The target is the YjbR protein from Actinomycetes: MGGADAEAFQRMVMDLPEVEEREHANWVSLKVRGKGFCYLAQDGQEVLLKATREEQEALVAENPAAYEVAYTSGRFGWVKVRLAEVPVDELEELVVEAWRLSAPKRLAVAYLAGRG

The starting design is an 86-residue minibinder: GLVEEIIEELDKMSDEQLIKLAEKLINVLSKRKGKVPREFLESLKKIKSPMAIFSLLEDLVEEVERYDPDHEEFLKIILEIIKELQ

Structure prediction before any mutation:
């Protein structure tokens, strides 16, 4: 089983509660309650993903072929993800975490409690 | 409000306009001692991707009132620069 692609990424993101797409000329912004938590590049090969600083460091150290530091901002470390280099199940966990970091606490708790 | 207006205008900017916005903000932020977290300026200096610039700027404008008691002035400066570039 190879890595992920833009189609798999979009399916997992749009399955999350209250996610909205906002199109820009060269990417798609994915937001929850107005907060961007990931961005899909136009070519469908890369995603910018919100993470904690600790997770950013761990991802880049563990798999530099898939993950690169994008930037840090406050308590967050944003990661550039090469979709083809990441297993779909791993990407899903990262996408859910990015969403959780931006979603209102009650929404996140409710979703995660029902996840099974 | 100013945050929503800035984000709406950012959505309209081309890659080239976002790069120019980043360059102008680096200059402005370099002169604003201690008002915006230093790591934002350092990140902005390092980012080359318009998508990442966009992401960082949205994050900044949504969070700046938590850090900067003069955030309204800062947001107005950003908006003025954005409108000049369009």
């Amino acid at each position: 089983m190879g890595g992920a692609d833009a189609e798999a990424f979009q399916r997992m993101v749009m399955d999350l509660p209250e996610v909205e797409e906002r199109e820009h000329a060269n990417w798609v912004s994915l937001k929850v309650r107005g907060k961007g938590f990931c961005y899909l590049a136009q070519d469908g090969q890369e995603v910018l993903l919100k993470a904690t600083r600790e997770e950013q460091e761990a991802l880049v150290a563990e798999n530099p072929a898939a993950y690169e530091v994008a930037y840090t901002s406050g308590r967050f470390g944003w990661v550039k993800v090469r979709l083809a280099e990441v297993p779909v199940d791993e990407l899903e966990e990262l996408v859910v975490e990015a969403w959780r970091l931006s979603a209102p606490k009650r929404l996140a708790v409710a979703y995660l409690a029902g996840r099974g | 409000g100013l945050v929503e207006e800035i984000i709406e205008e950012l959505d309209k900017m081309s890659d080239e306009q976002l790069i120019k916005l980043a360059e102008k903000l680096i200059n402005v932020l370099s002169k604003r001692k201690g008002k915006v977290p230093r790591e934002f300026l350092e990140s902005l200096k390092k980012i080359k991707s318009p998508m990442a610039i966009f992401s960082l700027l949205e994050d900044l404008v949504e969070e700046v009132e938590r850090y900067d008691p003069d955030h309204e002035e800062f947001l107005k400066i950003i908006l003025e620069i954005i409108k000049e570039l369009q």

The site lies mostly on the target's strands and loops. It offers aromatic surface at W27, Y39 and Y71, a loop from S73 to F76, and positive charge at R22, K31, K35 and R53. The binder meets it chiefly through helices 3 and 4.

Every structure and outcome here is computed, and nothing has been measured. Each step swaps binder residues in the parent, the best design so far, and is compared with it.

Step 1. Binder I81, in helix 5, has no lasting contact with the target. Is I81->L a neutral change?

Prediction: Yes, neutral, and the parent stays. Leucine also sits away from the interface, so this conservative swap probably has little to disturb.

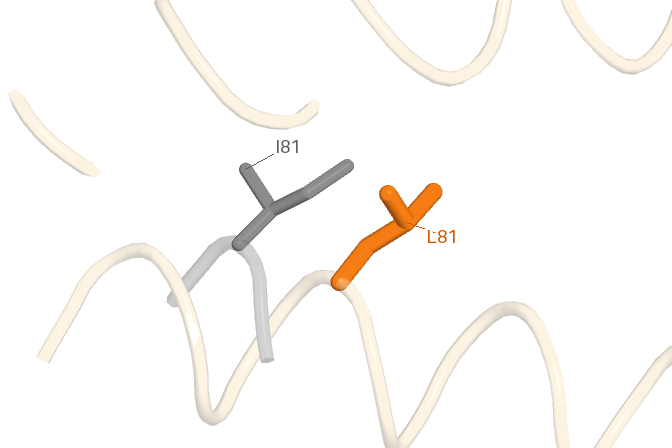
I81->L, with no target residue near enough to draw; close-ups show the old side chain in gray, the new in orange and target residues in blue. Throughout, dashed lines are the polar contacts of just the one model drawn; only those that persist from model to model count as bonds in the text.

Step 2. Binder L10, in helix 1, only grazes target H24. What's the verdict on L10->F?

Prediction: Neutral, with binding about the same and the parent kept. The ring finds no stable partner. Target H24 trades a backbone hydrogen bond from binder M13 for contact with binder F54.

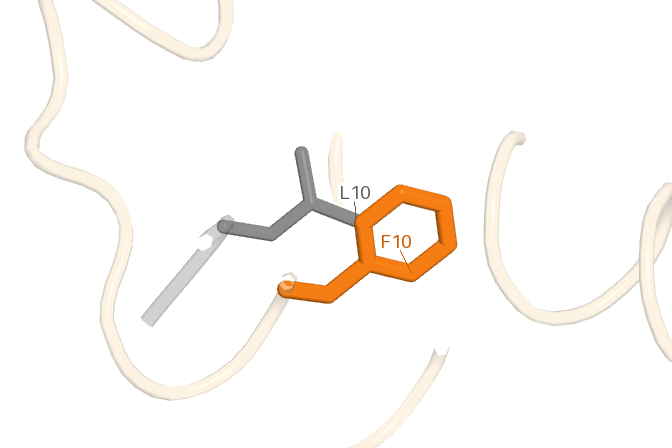
L10->F, with no target residue close enough to show.

Step 3. Binder L56, in helix 4, rests against target Y71 and hydrogen-bonds to it through the backbone. Does L56->K at least match the parent?

Prediction: No, it falls short. Lysine keeps those contacts and adds a hydrogen bond to the target's T72 backbone, but partly burying a charge may cost more than that bond returns.

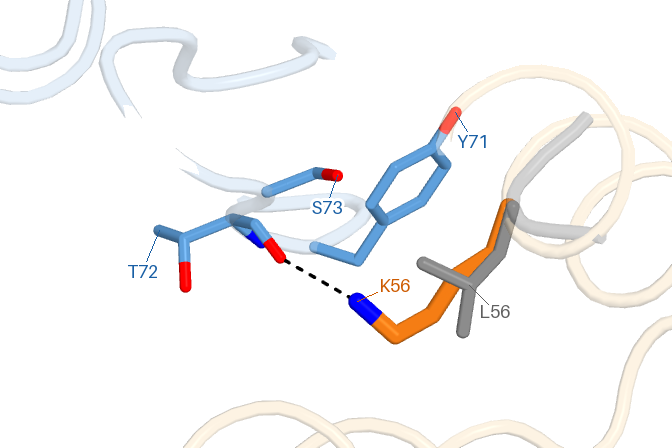
L56->K beside target Y71, T72 and S73.

Step 4. In helix 4, binder P50 lies against target W27, and Y67 brushes target G74. Can P50->D + Y67->W out-bind the parent?

Prediction: No, it binds more weakly. Aspartate stays on W27 and hydrogen-bonds to target N26, while tryptophan finds no partner. Proline's rigid, nonpolar ring may suit W27 better, though either swap could be responsible.

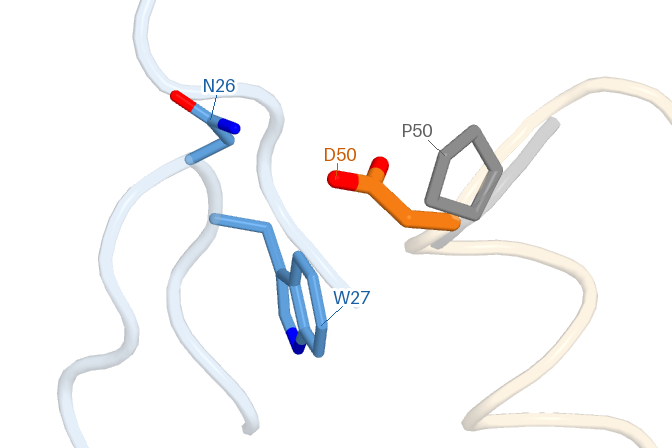
P50->D near target N26 and W27.

Step 5. Binder L18, in helix 2, leans on target W27, and S43, in helix 3, hydrogen-bonds to the target's T72 backbone. Does L18->Q + S43->T bind less well than the parent?

Prediction: Yes, less well. Both contacts survive, and threonine also reaches target Y71. A polar amide may be a poorer cover for W27 than leucine, but the swaps are not separated.

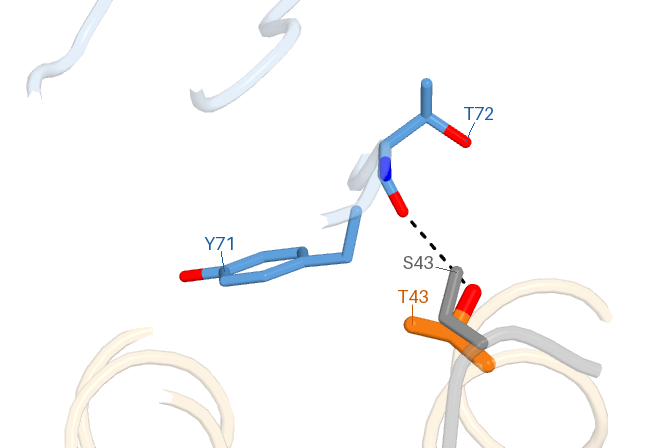
S43->T next to target Y71 and T72.

Step 6. In helix 4, binder S55 sits against target Y39 and Y71, hydrogen-bonding to Y71, while D59 hydrogen-bonds to target S73. Does S55->A + D59->E leave binding unchanged?

Prediction: No, binding rises sharply, and this becomes the parent. Alanine gives up the side-chain hydrogen bond but still nestles between the tyrosines. The longer glutamate bonds to both S73 and target W78. Less buried polarity and better reach could each contribute.

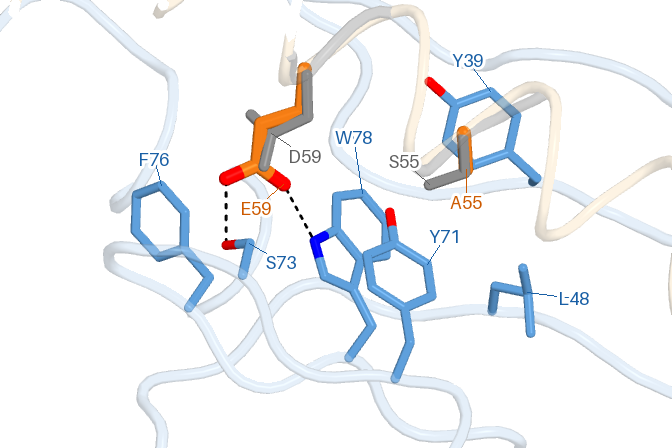
S55->A + D59->E among target Y39, Y71, S73 and W78.

Step 7. Binder P50 touches target W27, and E59 now bridges target S73 and W78. Is P50->R + E59->N neutral for binding?

Prediction: No, it is strongly detrimental. Arginine lies along target N26 and W27, and asparagine bonds to target Y71 in place of S73 and W78. Binder D11, D15 and L18 also lose contacts, suggesting that the pair unseats that edge of the interface.

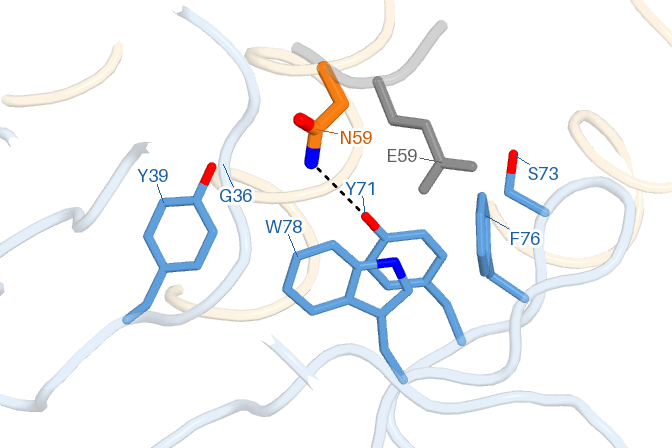
E59->N with target Y71, S73, F76 and W78.

Step 8. Binder A52, in helix 4, makes only glancing contact with target L48 and Y71. What's the verdict on A52->Y?

Prediction: Favourable. Binding improves, and this becomes the parent. The ring settles against target L48, A70 and Y71, and the hydroxyl hydrogen-bonds to target E46. Tyrosine appears to fill spare room, matching both its nonpolar lining and its polar rim.

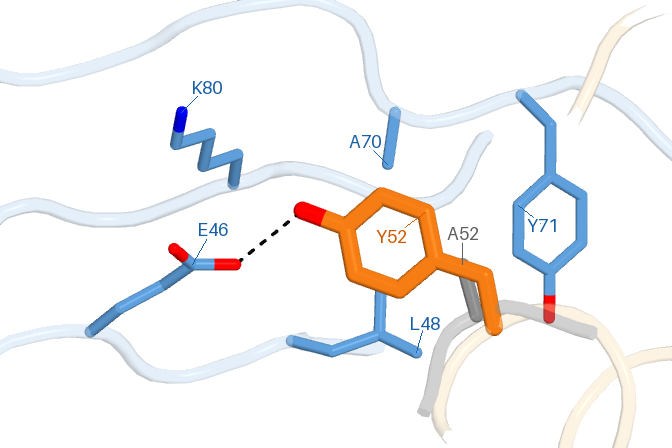
A52->Y against target E46, L48, A70 and Y71.

Step 9. Binder E59 bonds to target S73 and W78 and now touches F76 too, while binder Y67 skims target G74 and R75. Is E59->V + Y67->H at least as good as the parent?

Prediction: No, it falls far short. Valine touches W78 but cannot make the side-chain hydrogen bonds, and histidine has no lasting contact. The lost bonds are a plausible cause, though position 67 may share the blame.

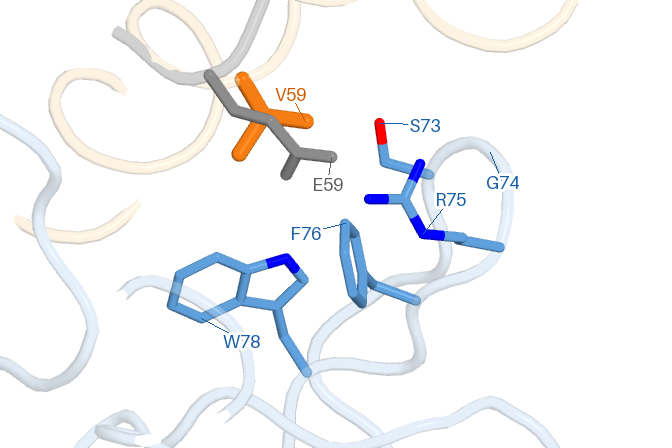
E59->V facing target S73, F76 and W78.

Step 10. Binder F40, in helix 3, covers target S73 and G74, and L56 rests on target Y71. Can F40->L + L56->Q out-bind the parent?

Prediction: No, it is weaker. Leucine moves to Y71, and glutamine touches that ring without the former backbone bond. Less cover on the loop or more polarity beside Y71 could explain the loss.

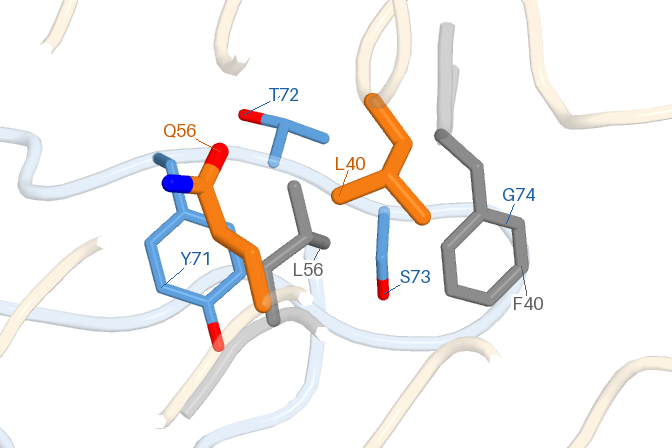
F40->L + L56->Q along target Y71 to G74.

Step 11. Binder M51, in helix 4, spans target W27, Y39 and A41. Does M51->A bind less well than the parent?

Prediction: Yes, far less well. Alanine scarcely reaches W27, and binder L18 loses its hold there too. Removing the long, flexible side chain probably leaves a gap in the nonpolar centre of the interface.

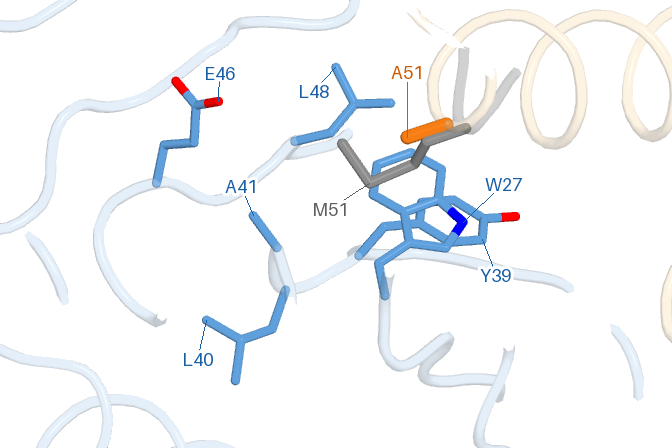
M51->A opposite target W27, Y39 and A41.

Step 12. Binder E59 links target S73 and W78, and Y67 lies at the fringe by target G74 and R75. Does E59->H + Y67->L leave binding unchanged?

Prediction: No, binding drops steeply. Histidine bonds to S73 and touches target F76 and W78, but the W78 hydrogen bond is gone. Leucine engages nothing. Filling the space at 59 may not be enough, although the second swap again clouds the cause.

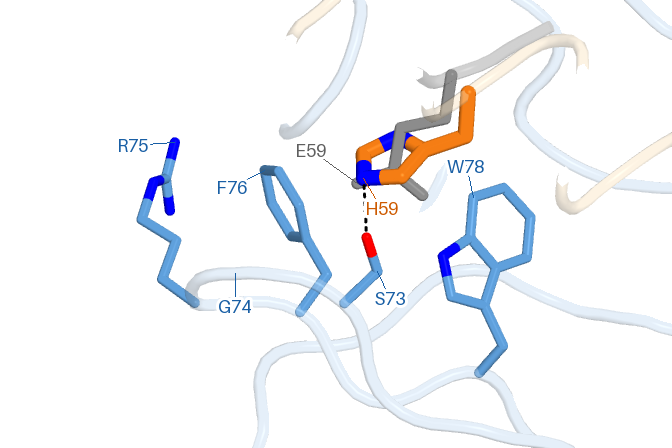
E59->H near target S73, F76 and W78.

Step 13. Binder E62, in helix 4, lies alongside target K35. Is E62->V a neutral change?

Prediction: No, it is detrimental. Valine hardly meets K35, and binder P37 and E39 lose some contacts. Glutamate's length and negative charge probably suit the neighbouring lysine.

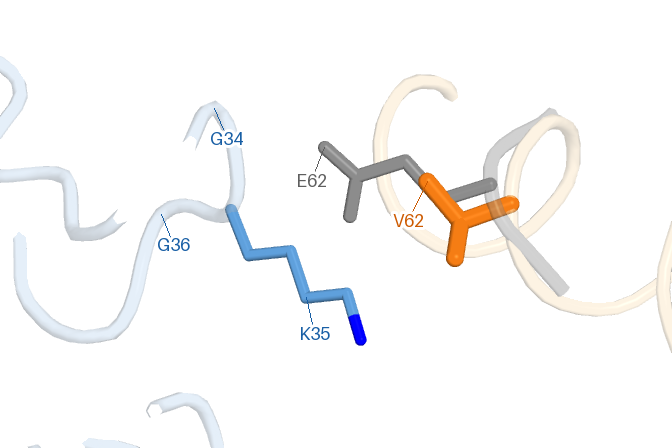
E62->V by target G34, K35 and G36.

Step 14. Binder E39, in helix 3, touches target S73 and forms a salt bridge with target R53, while L56 sits on target Y71. What's the verdict on E39->S + L56->Y?

Prediction: Very unfavourable, with much weaker binding. Serine loses touch with the target, while tyrosine keeps Y71 and extends to S73. The missing salt bridge is a likely cause, but the bulkier ring may also hurt.

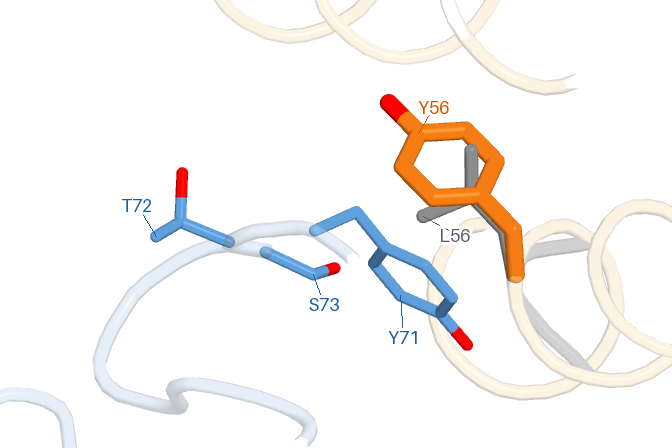
L56->Y beside target Y71, T72 and S73.

Step 15. The parent still has E62 against target K35. Does E62->K at least match it?

Prediction: No, it falls well short. Lysine hydrogen-bonds to the target's G34 backbone, but binder P37, E39 and F40 lose contacts. Reversing the charge costs more than removing it, which fits repulsion from this positive patch.

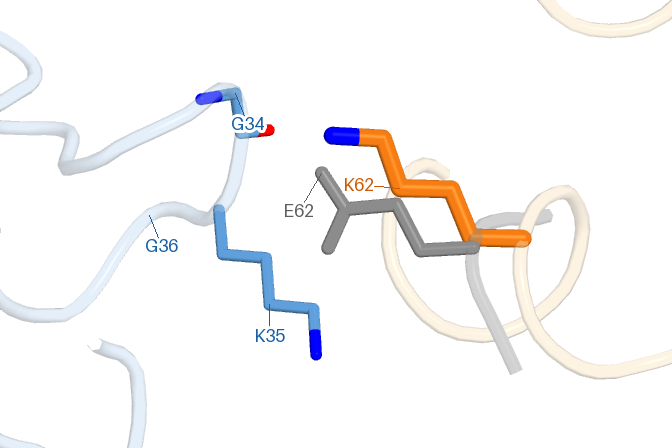
E62->K by target G34, K35 and G36.

Step 16. Binder D15, in helix 2, hydrogen-bonds to target N26, and S43 touches target Y71 and bonds to the T72 backbone. Can D15->N + S43->G out-bind the parent?

Prediction: No, it roughly ties, and the parent stays. Asparagine keeps the N26 bond, while glycine gives up serine's contacts. Binder E39 now reaches T72, which may compensate.

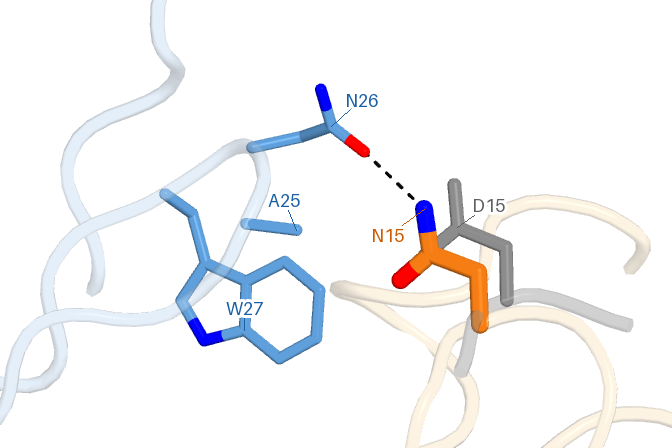
D15->N near target A25, N26 and W27.

Step 17. Binder D15 still bonds to target N26. Does D15->A bind less well than the parent?

Prediction: No, about as well, and the parent is kept. Alanine only brushes N26. The lost hydrogen bond seems to be worth little, perhaps because water can replace it at the interface edge.

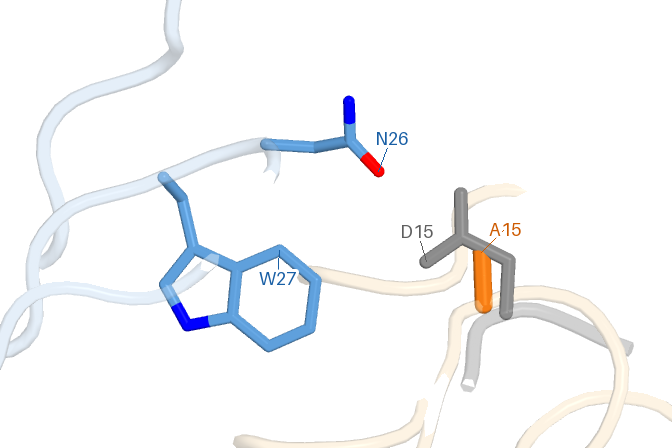
D15->A with target N26 and W27.

Step 18. Binder L18 and M51 both touch target W27, and M51 also reaches target Y39 and A41. Does L18->A + M51->Q leave binding unchanged?

Prediction: No, binding falls heavily. Alanine loses contact, glutamine keeps only W27, and binder Y52 loses its bond to target E46. The pair probably strips nonpolar cover from this patch, though their shares are unknown.

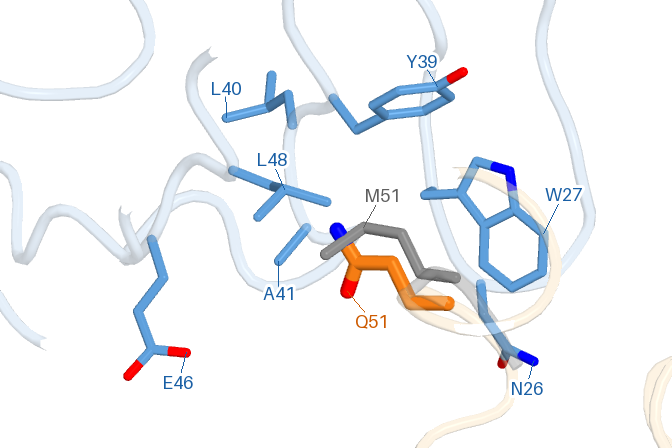
M51->Q facing target W27, Y39 and A41.

The best design overall comes from step 8. It carries A52->Y + S55->A + D59->E and is predicted to bind far better than the start: GLVEEIIEELDKMSDEQLIKLAEKLINVLSKRKGKVPREFLESLKKIKSPMYIFALLEELVEEVERYDPDHEEFLKIILEIIKELQ

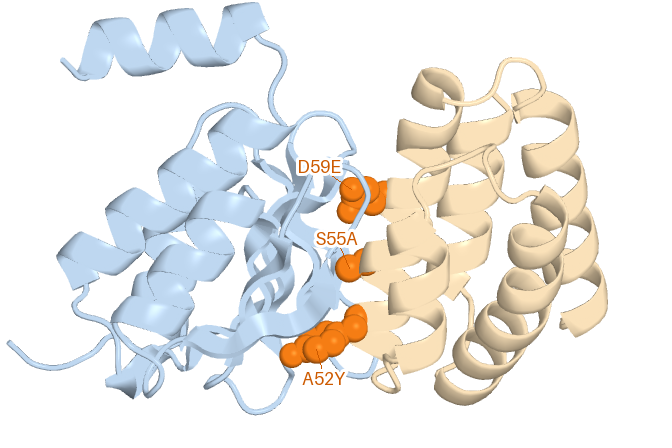
The final complex, with the target in pale blue, the binder in pale orange and the side chains changed from the start as orange spheres.

The predictions favor a binder whose helix 4 lays nonpolar side chains across the target's aromatic strands. Single swaps support a long hydrophobic residue at 51 for target W27, Y39 and A41, tyrosine at 52 for target L48, Y71 and E46, leucine over lysine at 56, and glutamate at 62 beside target K35.

Paired swaps, with less certainty, favor a small nonpolar residue at 55 and a glutamate at 59 that reaches target S73 and W78. They also support keeping binder E39 for target R53, F40 on the loop, and L18 and P50 around target W27. Binder positions 10, 15 and 81 tolerate the swaps tried, as does 43 with glycine. The changes to avoid are shrinking 51, putting positive charge at 56 or 62, and giving up nonpolar cover for an extra hydrogen bond.